User: The target is SKP1-like protein 1A from Arabidopsis thaliana: MSAKKIVLKSSDGESFEVEEAVALESQTIAHMVEDDCVDNGVPLPNVTSKILAKVIEYCKRHVEAAASKAEAVEGAATSDDDLKAWDADFMKIDQATLFELILAANYLNIKNLLDLTCQTVADMIKGKTPEEIRTTFNIKNDFTPEEEEEVRRENQWAFE

The starting binder is this nanobody: EVQLLESGGGLVQPGGSLRLSCAASGFTSEFQIMSWVRQAPGKGPEWVSAILLPAGWTDYADSVKGRFTISRDNSKNTLYLQMNSLRAEDTAVYYCAKGDNYGFGGLVYRGQGTLVTVSS

The two are predicted to dock like this:
């Protein structure tokens, strides 16, 4: 099989040349390839070059892992634990990048990346109070301290 | 001016079912983190379930997994929590909560809550 390259064009005008197998991790891009809409590159108007680079990095690693798993060499086999550790390290990113990755994974329809990023967000909020969640995500507080105190007082009788 | 209004709470026997609703307005962002959070008497808030939109990705606390289902009616901007096989420990005020309109995560907004009481 010849090594076919696909050119991806970010919203800020940067071009990325990737192996076709890497590009096909995106169902959105796969449909464009299927329709022969890739001759002049695939424009991705909602994905910046910074985020697209991260997406490509993820897809490359996962294509490599799938190829390695196909090799039947006992005793030298790479376990799924290595890929899980890589994914965990890949998610050591700031929250703004994480949310941009979620949007990109959704736009590009890359299910495994979407699941990884959404699970990371869910893990961050699991077991946290609303106040802790606001602090963790550096989110603008819509309640003043007075408003929060008033809401707490108004709802206390509901537990009596 | 995000507004969230919970409804559907009430008294139910163990093993029963309730469906909670959250009418949501005042935001236009395509990316949303919407959650149910509950607070039992004498306890702090506990995350129950979340849905990430538009993808529809969902997750649940272990204590409710398999019994509760989060969903959204896109046409009415309404969040639901279907609660089945209810237990006494599910007694709580249930809050609908929402993340930032600008795509940043977390739970910034919540409604006034709706009381669910599971008792014989």
């Amino acid at each position: 099989m010849s090594a076919k390259k696909i050119v991806l064009k970010s919203s800020d005008g940067e071009s990325f040349e990737v192996e076709e197998a890497v590009a096909l991790e995106s169902q959105t891009i796969a449909h464009m390839v299927e329709d022969d809409c890739v001759d002049n590159g695939v424009p991705l108007p909602n994905v910046t070059s910074k985020i697209l680079a991260k997406v490509i990095e993820y897809c490359k690693r996962h294509v490599e892992a799938a190829a390695s798993k196909a090799e039947a060499v006992e005793g030298a086999a790479t376990s799924d634990d290595d890929l899980k550790a890589w994914d965990a390290d890949f998610m050591k990113i700031d929250q703004a990048t994480l949310f941009e990755l979620i949007l990109a994974a959704n736009y590009l329809n890359i299910k495994n990346l979407l699941d990884l990023t959404c699970q990371t967000v869910a893990d961050m909020i699991k077991g946290k109070t609303p106040e802790e969640i606001r602090t963790t995500f550096n989110i603008k507080n819509d309640f003043t301290p007075e408003e929060e105190e008033e809401v707490r007082r108004e709802n206390q009788w509901a537990f009596e | 001016e995000v507004q969230l209004l919970e409804s559907g709470g009430g008294l139910v026997q163990p093993g029963g079912s309730l469906r909670l609703s959250c009418a949501a307005s005042g935001f236009t962002s395509e990316f949303q983190i919407m959650s149910w959070v509950r607070q039992a008497p004498g306890k702090g808030p506990e995350w129950v379930s979340a849905i990430l939109l538009p993808a529809g990705w969902t997750d649940y606390a272990d204590s409710v997994k398999g019994r509760f289902t989060i969903s959204r009616d896109n046409s009415k901007n309404t969040l639901y929590l279907q609660m089945n096989s209810l237990r006494a420990e599910d007694t709580a005020v249930y809050y609908c909560a929402k993340g930032d309109n600008y795509g940043f995560g977390g739970l910034v907004y919540r409604g006034q809550g709706t009381l669910v009481t599971v008792s014989s």

How does it sit on the target?

Expert: It has no reliably predicted placement, so its contacts are unknown. All structures and binding effects here are computed, and would take experiments to confirm. Residues are numbered sequentially along each chain, not by an antibody scheme.

User: Briefly: W57P in the binder's CDR2 loop with G106A in CDR3, and predicted binding?

Expert: The pair impairs it, so the starting design remains the incumbent, the best so far. The mutant has no dependable placement either, leaving no contacts to explain the loss.

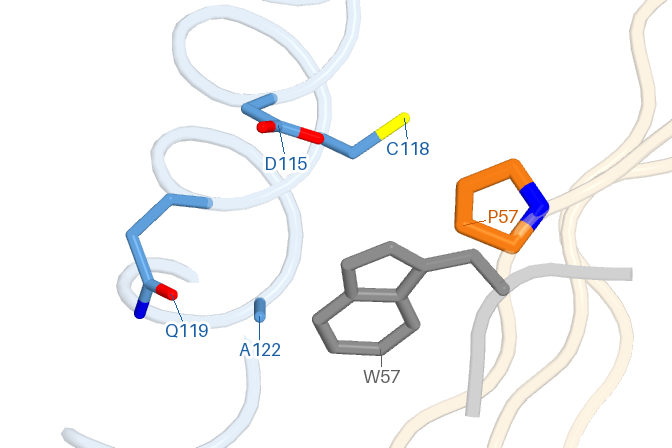
W57P is shown with the old side chain in gray, the new in orange, and target residues Asp115, Cys118, Gln119 and Ala122 in blue. Each close-up shows one of several predicted models, with close polar atoms joined by dashes; the text counts only contacts that most of the models share.

User: Tell me whether the mutant with D100E and F104G, both in CDR3, gains or loses predicted affinity.

Expert: Neither. Lengthening the acidic side chain and removing the aromatic ring leave the placement unresolved, and the incumbent stays.

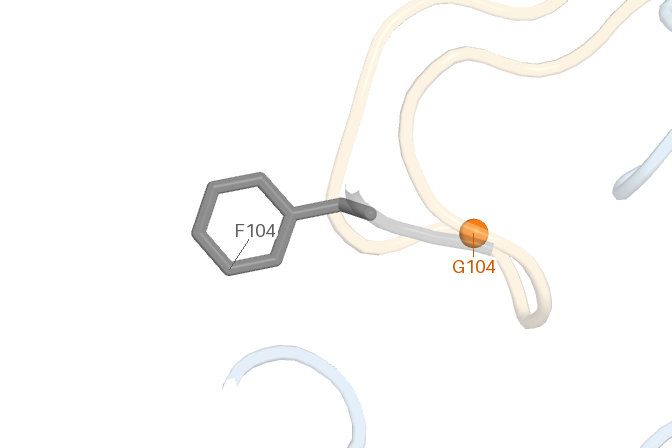
F104G is shown with the old binder laid onto the new pose and no target residue near enough to draw.

User: Is predicted binding preserved with W57K and F104I?

Expert: No, it's reduced, and both changes are dropped. The aromatic residues give way to a charged one and a branched one, but with the position still uncertain, the cause is unclear.

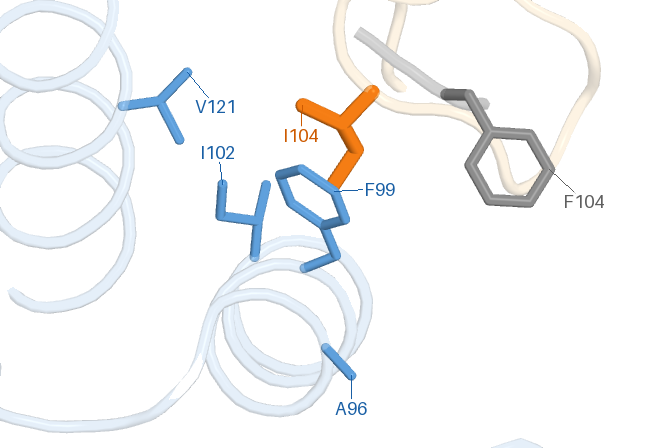
F104I is shown with target residues Ala96, Phe99, Ile102 and Val121.

User: Briefly: A55G in CDR2 with F104V, and modelled binding?

Expert: No real effect. Shrinking both side chains produces no settled placement, and neither change is kept.

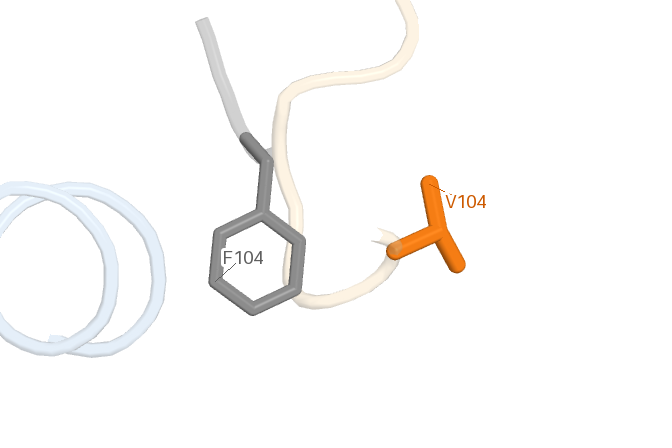
F104V is shown with the old binder overlaid on the new pose and no target residue within drawing range.

User: Does A55S, paired with G105L in CDR3, gain or lose affinity?

Expert: Neither; predicted affinity is about the same. With a hydroxyl and a hydrophobic side chain added, the binding mode is still undefined, and the incumbent stands.

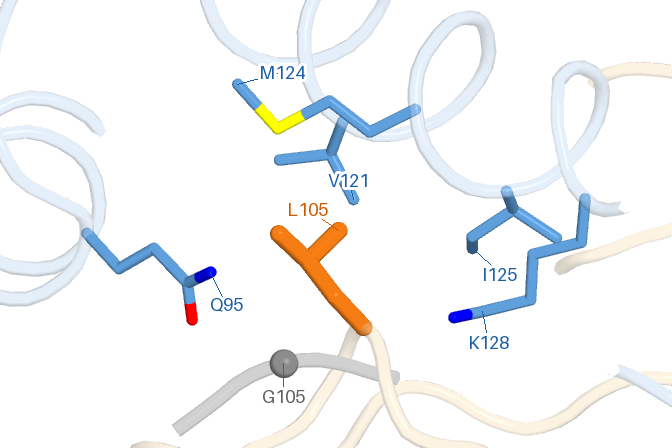
G105L is shown near target Gln95, Met124 and Ile125, with the old binder laid onto the new pose.

User: Is binding preserved with rings at those positions, A55H and G105F?

Expert: Yes, the prediction is essentially unchanged. The extra bulk does not settle where the nanobody sits, so the starting design remains.

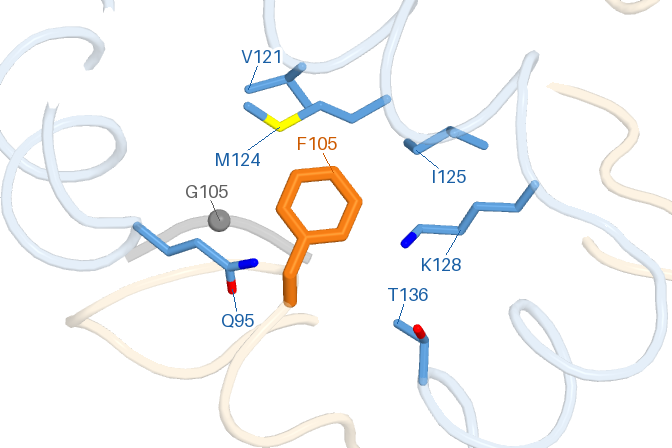
G105F is shown near target Met124, Ile125 and Thr136, with the old binder laid onto the new pose.

User: Briefly: F31L in CDR1 with L52I in CDR2, and predicted binding?

Expert: The pair improves it greatly, and this mutant becomes the incumbent, now with a defined placement. Binder Leu31 rests against target Phe99, Ile102 and Leu103, while binder Ile52 meets target Cys118 and Val121. The smaller leucine and differently branched isoleucine may fit this hydrophobic, helical surface better, though their contributions cannot be separated.

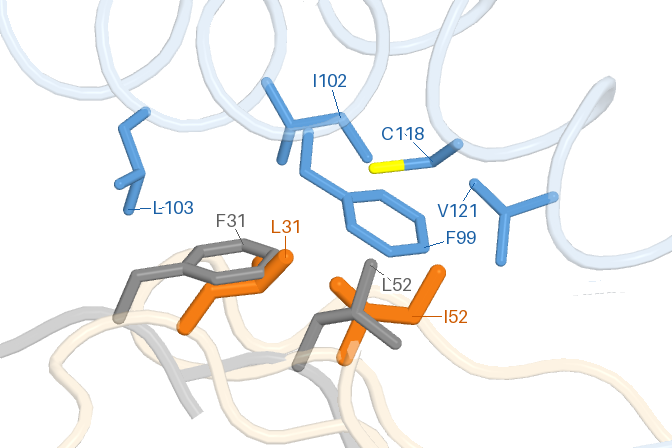
F31L and L52I are shown with target Phe99, Ile102, Leu103, Cys118 and Val121.

User: Asn101 in CDR3 only grazes target Phe99. Tell me whether N101D gains or loses affinity.

Expert: Neither, by prediction, so it is not kept. Asp101 hydrogen-bonds to target Gln95 and lies against Phe99. The nanobody shifts, gaining framework contacts but separating its Asp59 from target Lys126, so gains and losses may cancel.

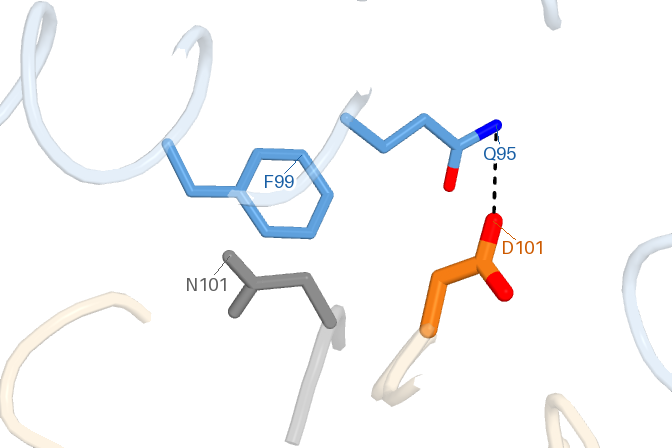
N101D is shown with target Gln95 and Phe99, the old binder overlaid on the new pose.

User: CDR3's Gly106 and Leu107 make no lasting target contact. Is binding preserved with G106L and L107V?

Expert: Yes, predicted binding is essentially preserved, and the incumbent stays. Leu106 reaches target Phe99 and Thr136, and Val107 brushes target Asn138. The binder moves, however, and its Pro54 leaves target Leu103, perhaps offsetting the new packing.

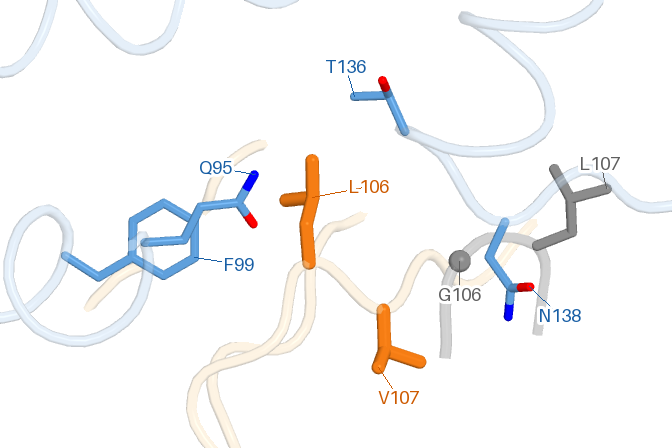
G106L and L107V are shown with target Gln95, Phe99, Thr136 and Asn138, the old binder overlaid on the new pose.

User: Binder Trp57 lies across target Cys118, Gln119 and Ala122. Briefly: W57Y and binding?

Expert: No appreciable effect is predicted, so tryptophan stays. Tyrosine still covers Cys118 and Gln119 and hydrogen-bonds to the latter, but loses Ala122. Either aromatic side chain seems able to serve on this helix.

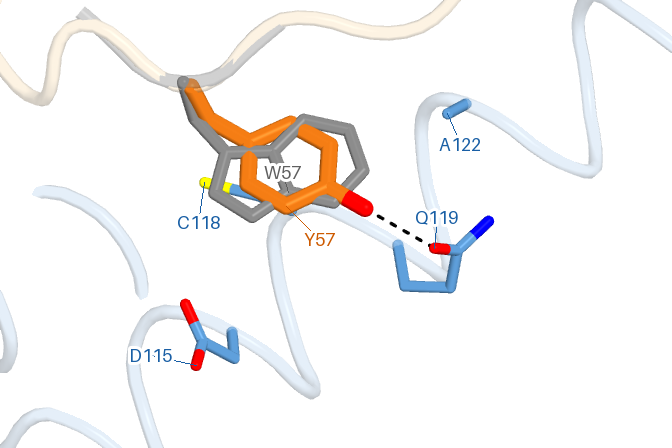
W57Y is shown with target Asp115, Cys118, Gln119 and Ala122, the old binder overlaid on the new pose.

User: Binder Ala55 touches target Leu114, while Gly105 has no consistent partner. Does the mutant with A55V and G105P gain or lose affinity?

Expert: It gains slightly in predicted affinity and becomes the incumbent. Val55 keeps Leu114 and adds target Asn106, while Pro105 meets target Gln95, Phe99, Met124 and Ile125. Valine may fill more space and proline may stiffen the loop, but neither is tested alone.

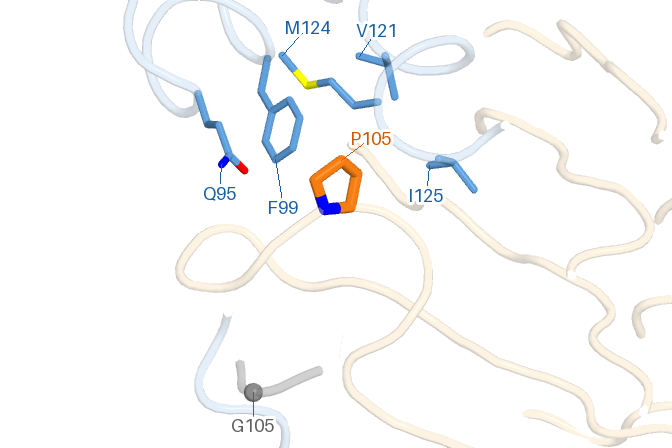
G105P is shown with target Gln95, Phe99, Met124 and Ile125, the old binder overlaid on the new pose.

User: Ile33 in CDR1 contacts target Phe99 and Val121, and Tyr109 in CDR3 has no stable target contact. Is binding preserved with I33L and Y109D?

Expert: No, predicted binding is reduced, and both are discarded. Leu33 keeps Val121 but trades Phe99 for target Ile125. The binder shifts, and its Leu31 loses target Ile102. Altered branching may disturb the fit, though replacing tyrosine with a charged residue could also unsettle CDR3.

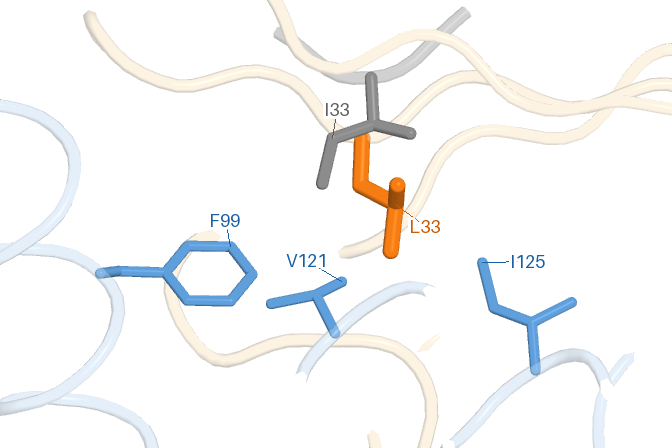
I33L is shown with target Phe99, Val121 and Ile125.

User: The binder's Gly99, in CDR3, makes no persistent target contact. Briefly: G99Y and binding?

Expert: It improves predicted binding, giving a new incumbent. Tyr99 presses against target Ile125 and Phe137, and binder Phe104 now engages target Phe99, Val121 and Ile125. This lone change earns the credit: the ring probably fills a hydrophobic gap and helps arrange the rest of the loop.

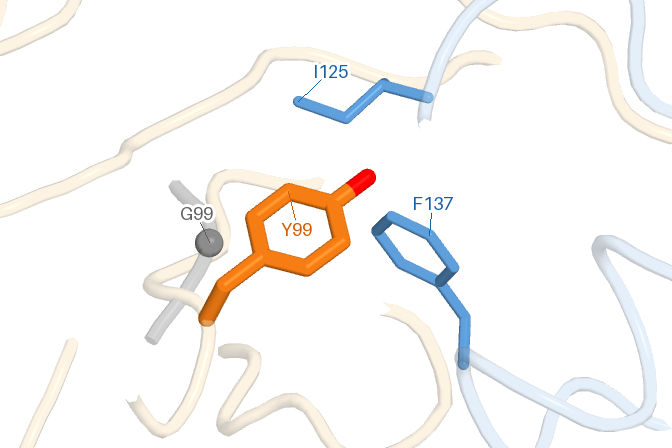
G99Y is shown with target Ile125 and Phe137.

User: Glu30 in CDR1 rests on target Leu103, and binder Gly106 skims target Thr136. Tell me whether E30I with G106H gains or loses affinity.

Expert: Neither; computed affinity is about level, and the incumbent holds. Ile30 only brushes Leu103, and His106 makes glancing contact with target Lys128 and Thr136. Neither appears buried enough to help.

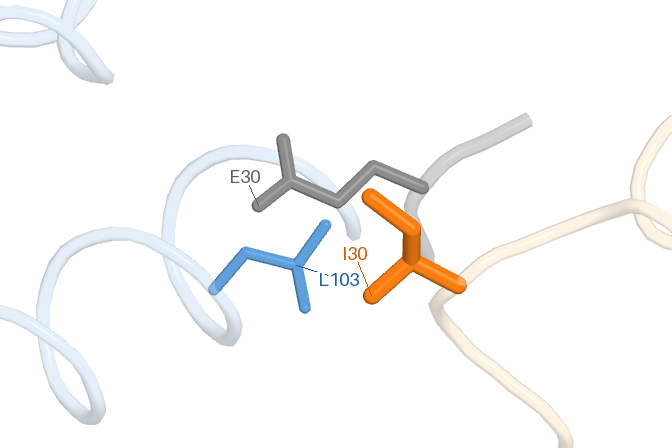
E30I is shown with target Leu103.

User: Which design is best overall?

Expert: The one carrying F31L, L52I, A55V, G99Y and G105P, which has a confidently modelled interface and is predicted to bind far better than the start: EVQLLESGGGLVQPGGSLRLSCAASGFTSELQIMSWVRQAPGKGPEWVSAIILPVGWTDYADSVKGRFTISRDNSKNTLYLQMNSLRAEDTAVYYCAKYDNYGFPGLVYRGQGTLVTVSS

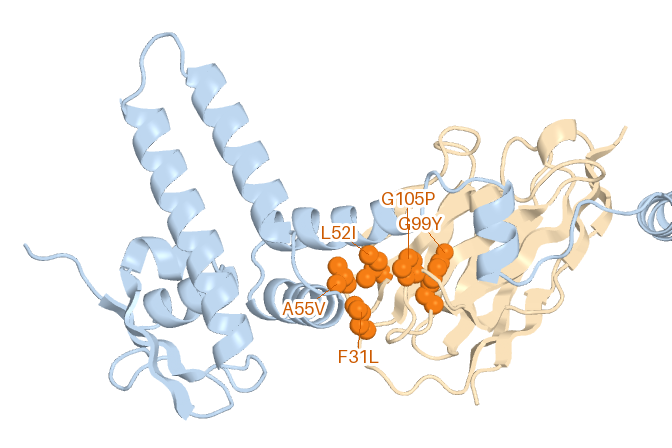
The whole final complex is shown with the target in pale blue, the binder in pale orange, and side chains that differ from the start as orange spheres.

User: What does this target want from a binder?

Expert: The predictions favor well-fitted hydrophobic side chains along its helices. Aliphatic Leu31, Ile33 and Ile52 cover the target patch around Phe99 and Val121, and compact Val55 meets target Leu114. Aromatics suit binder position 57, over target Cys118 and Gln119, and position 99, against target Ile125 and Phe137. Binder Phe104 adds packing and a backbone hydrogen bond to target Gln95, with Pro105 beside it on target Met124.

Beyond these, binder Asp59 forms a salt bridge with target Lys126. The framework contributes too: Pro45 and Trp47 lie against helices, and Arg110 hydrogen-bonds to the target backbone at Phe137 and Asn138.

The predictions disfavor I33L with Y109D, and the pairs that put proline or lysine at position 57, although no single change is isolated as the cause. They also give little reason to add contacts that come at the expense of existing ones.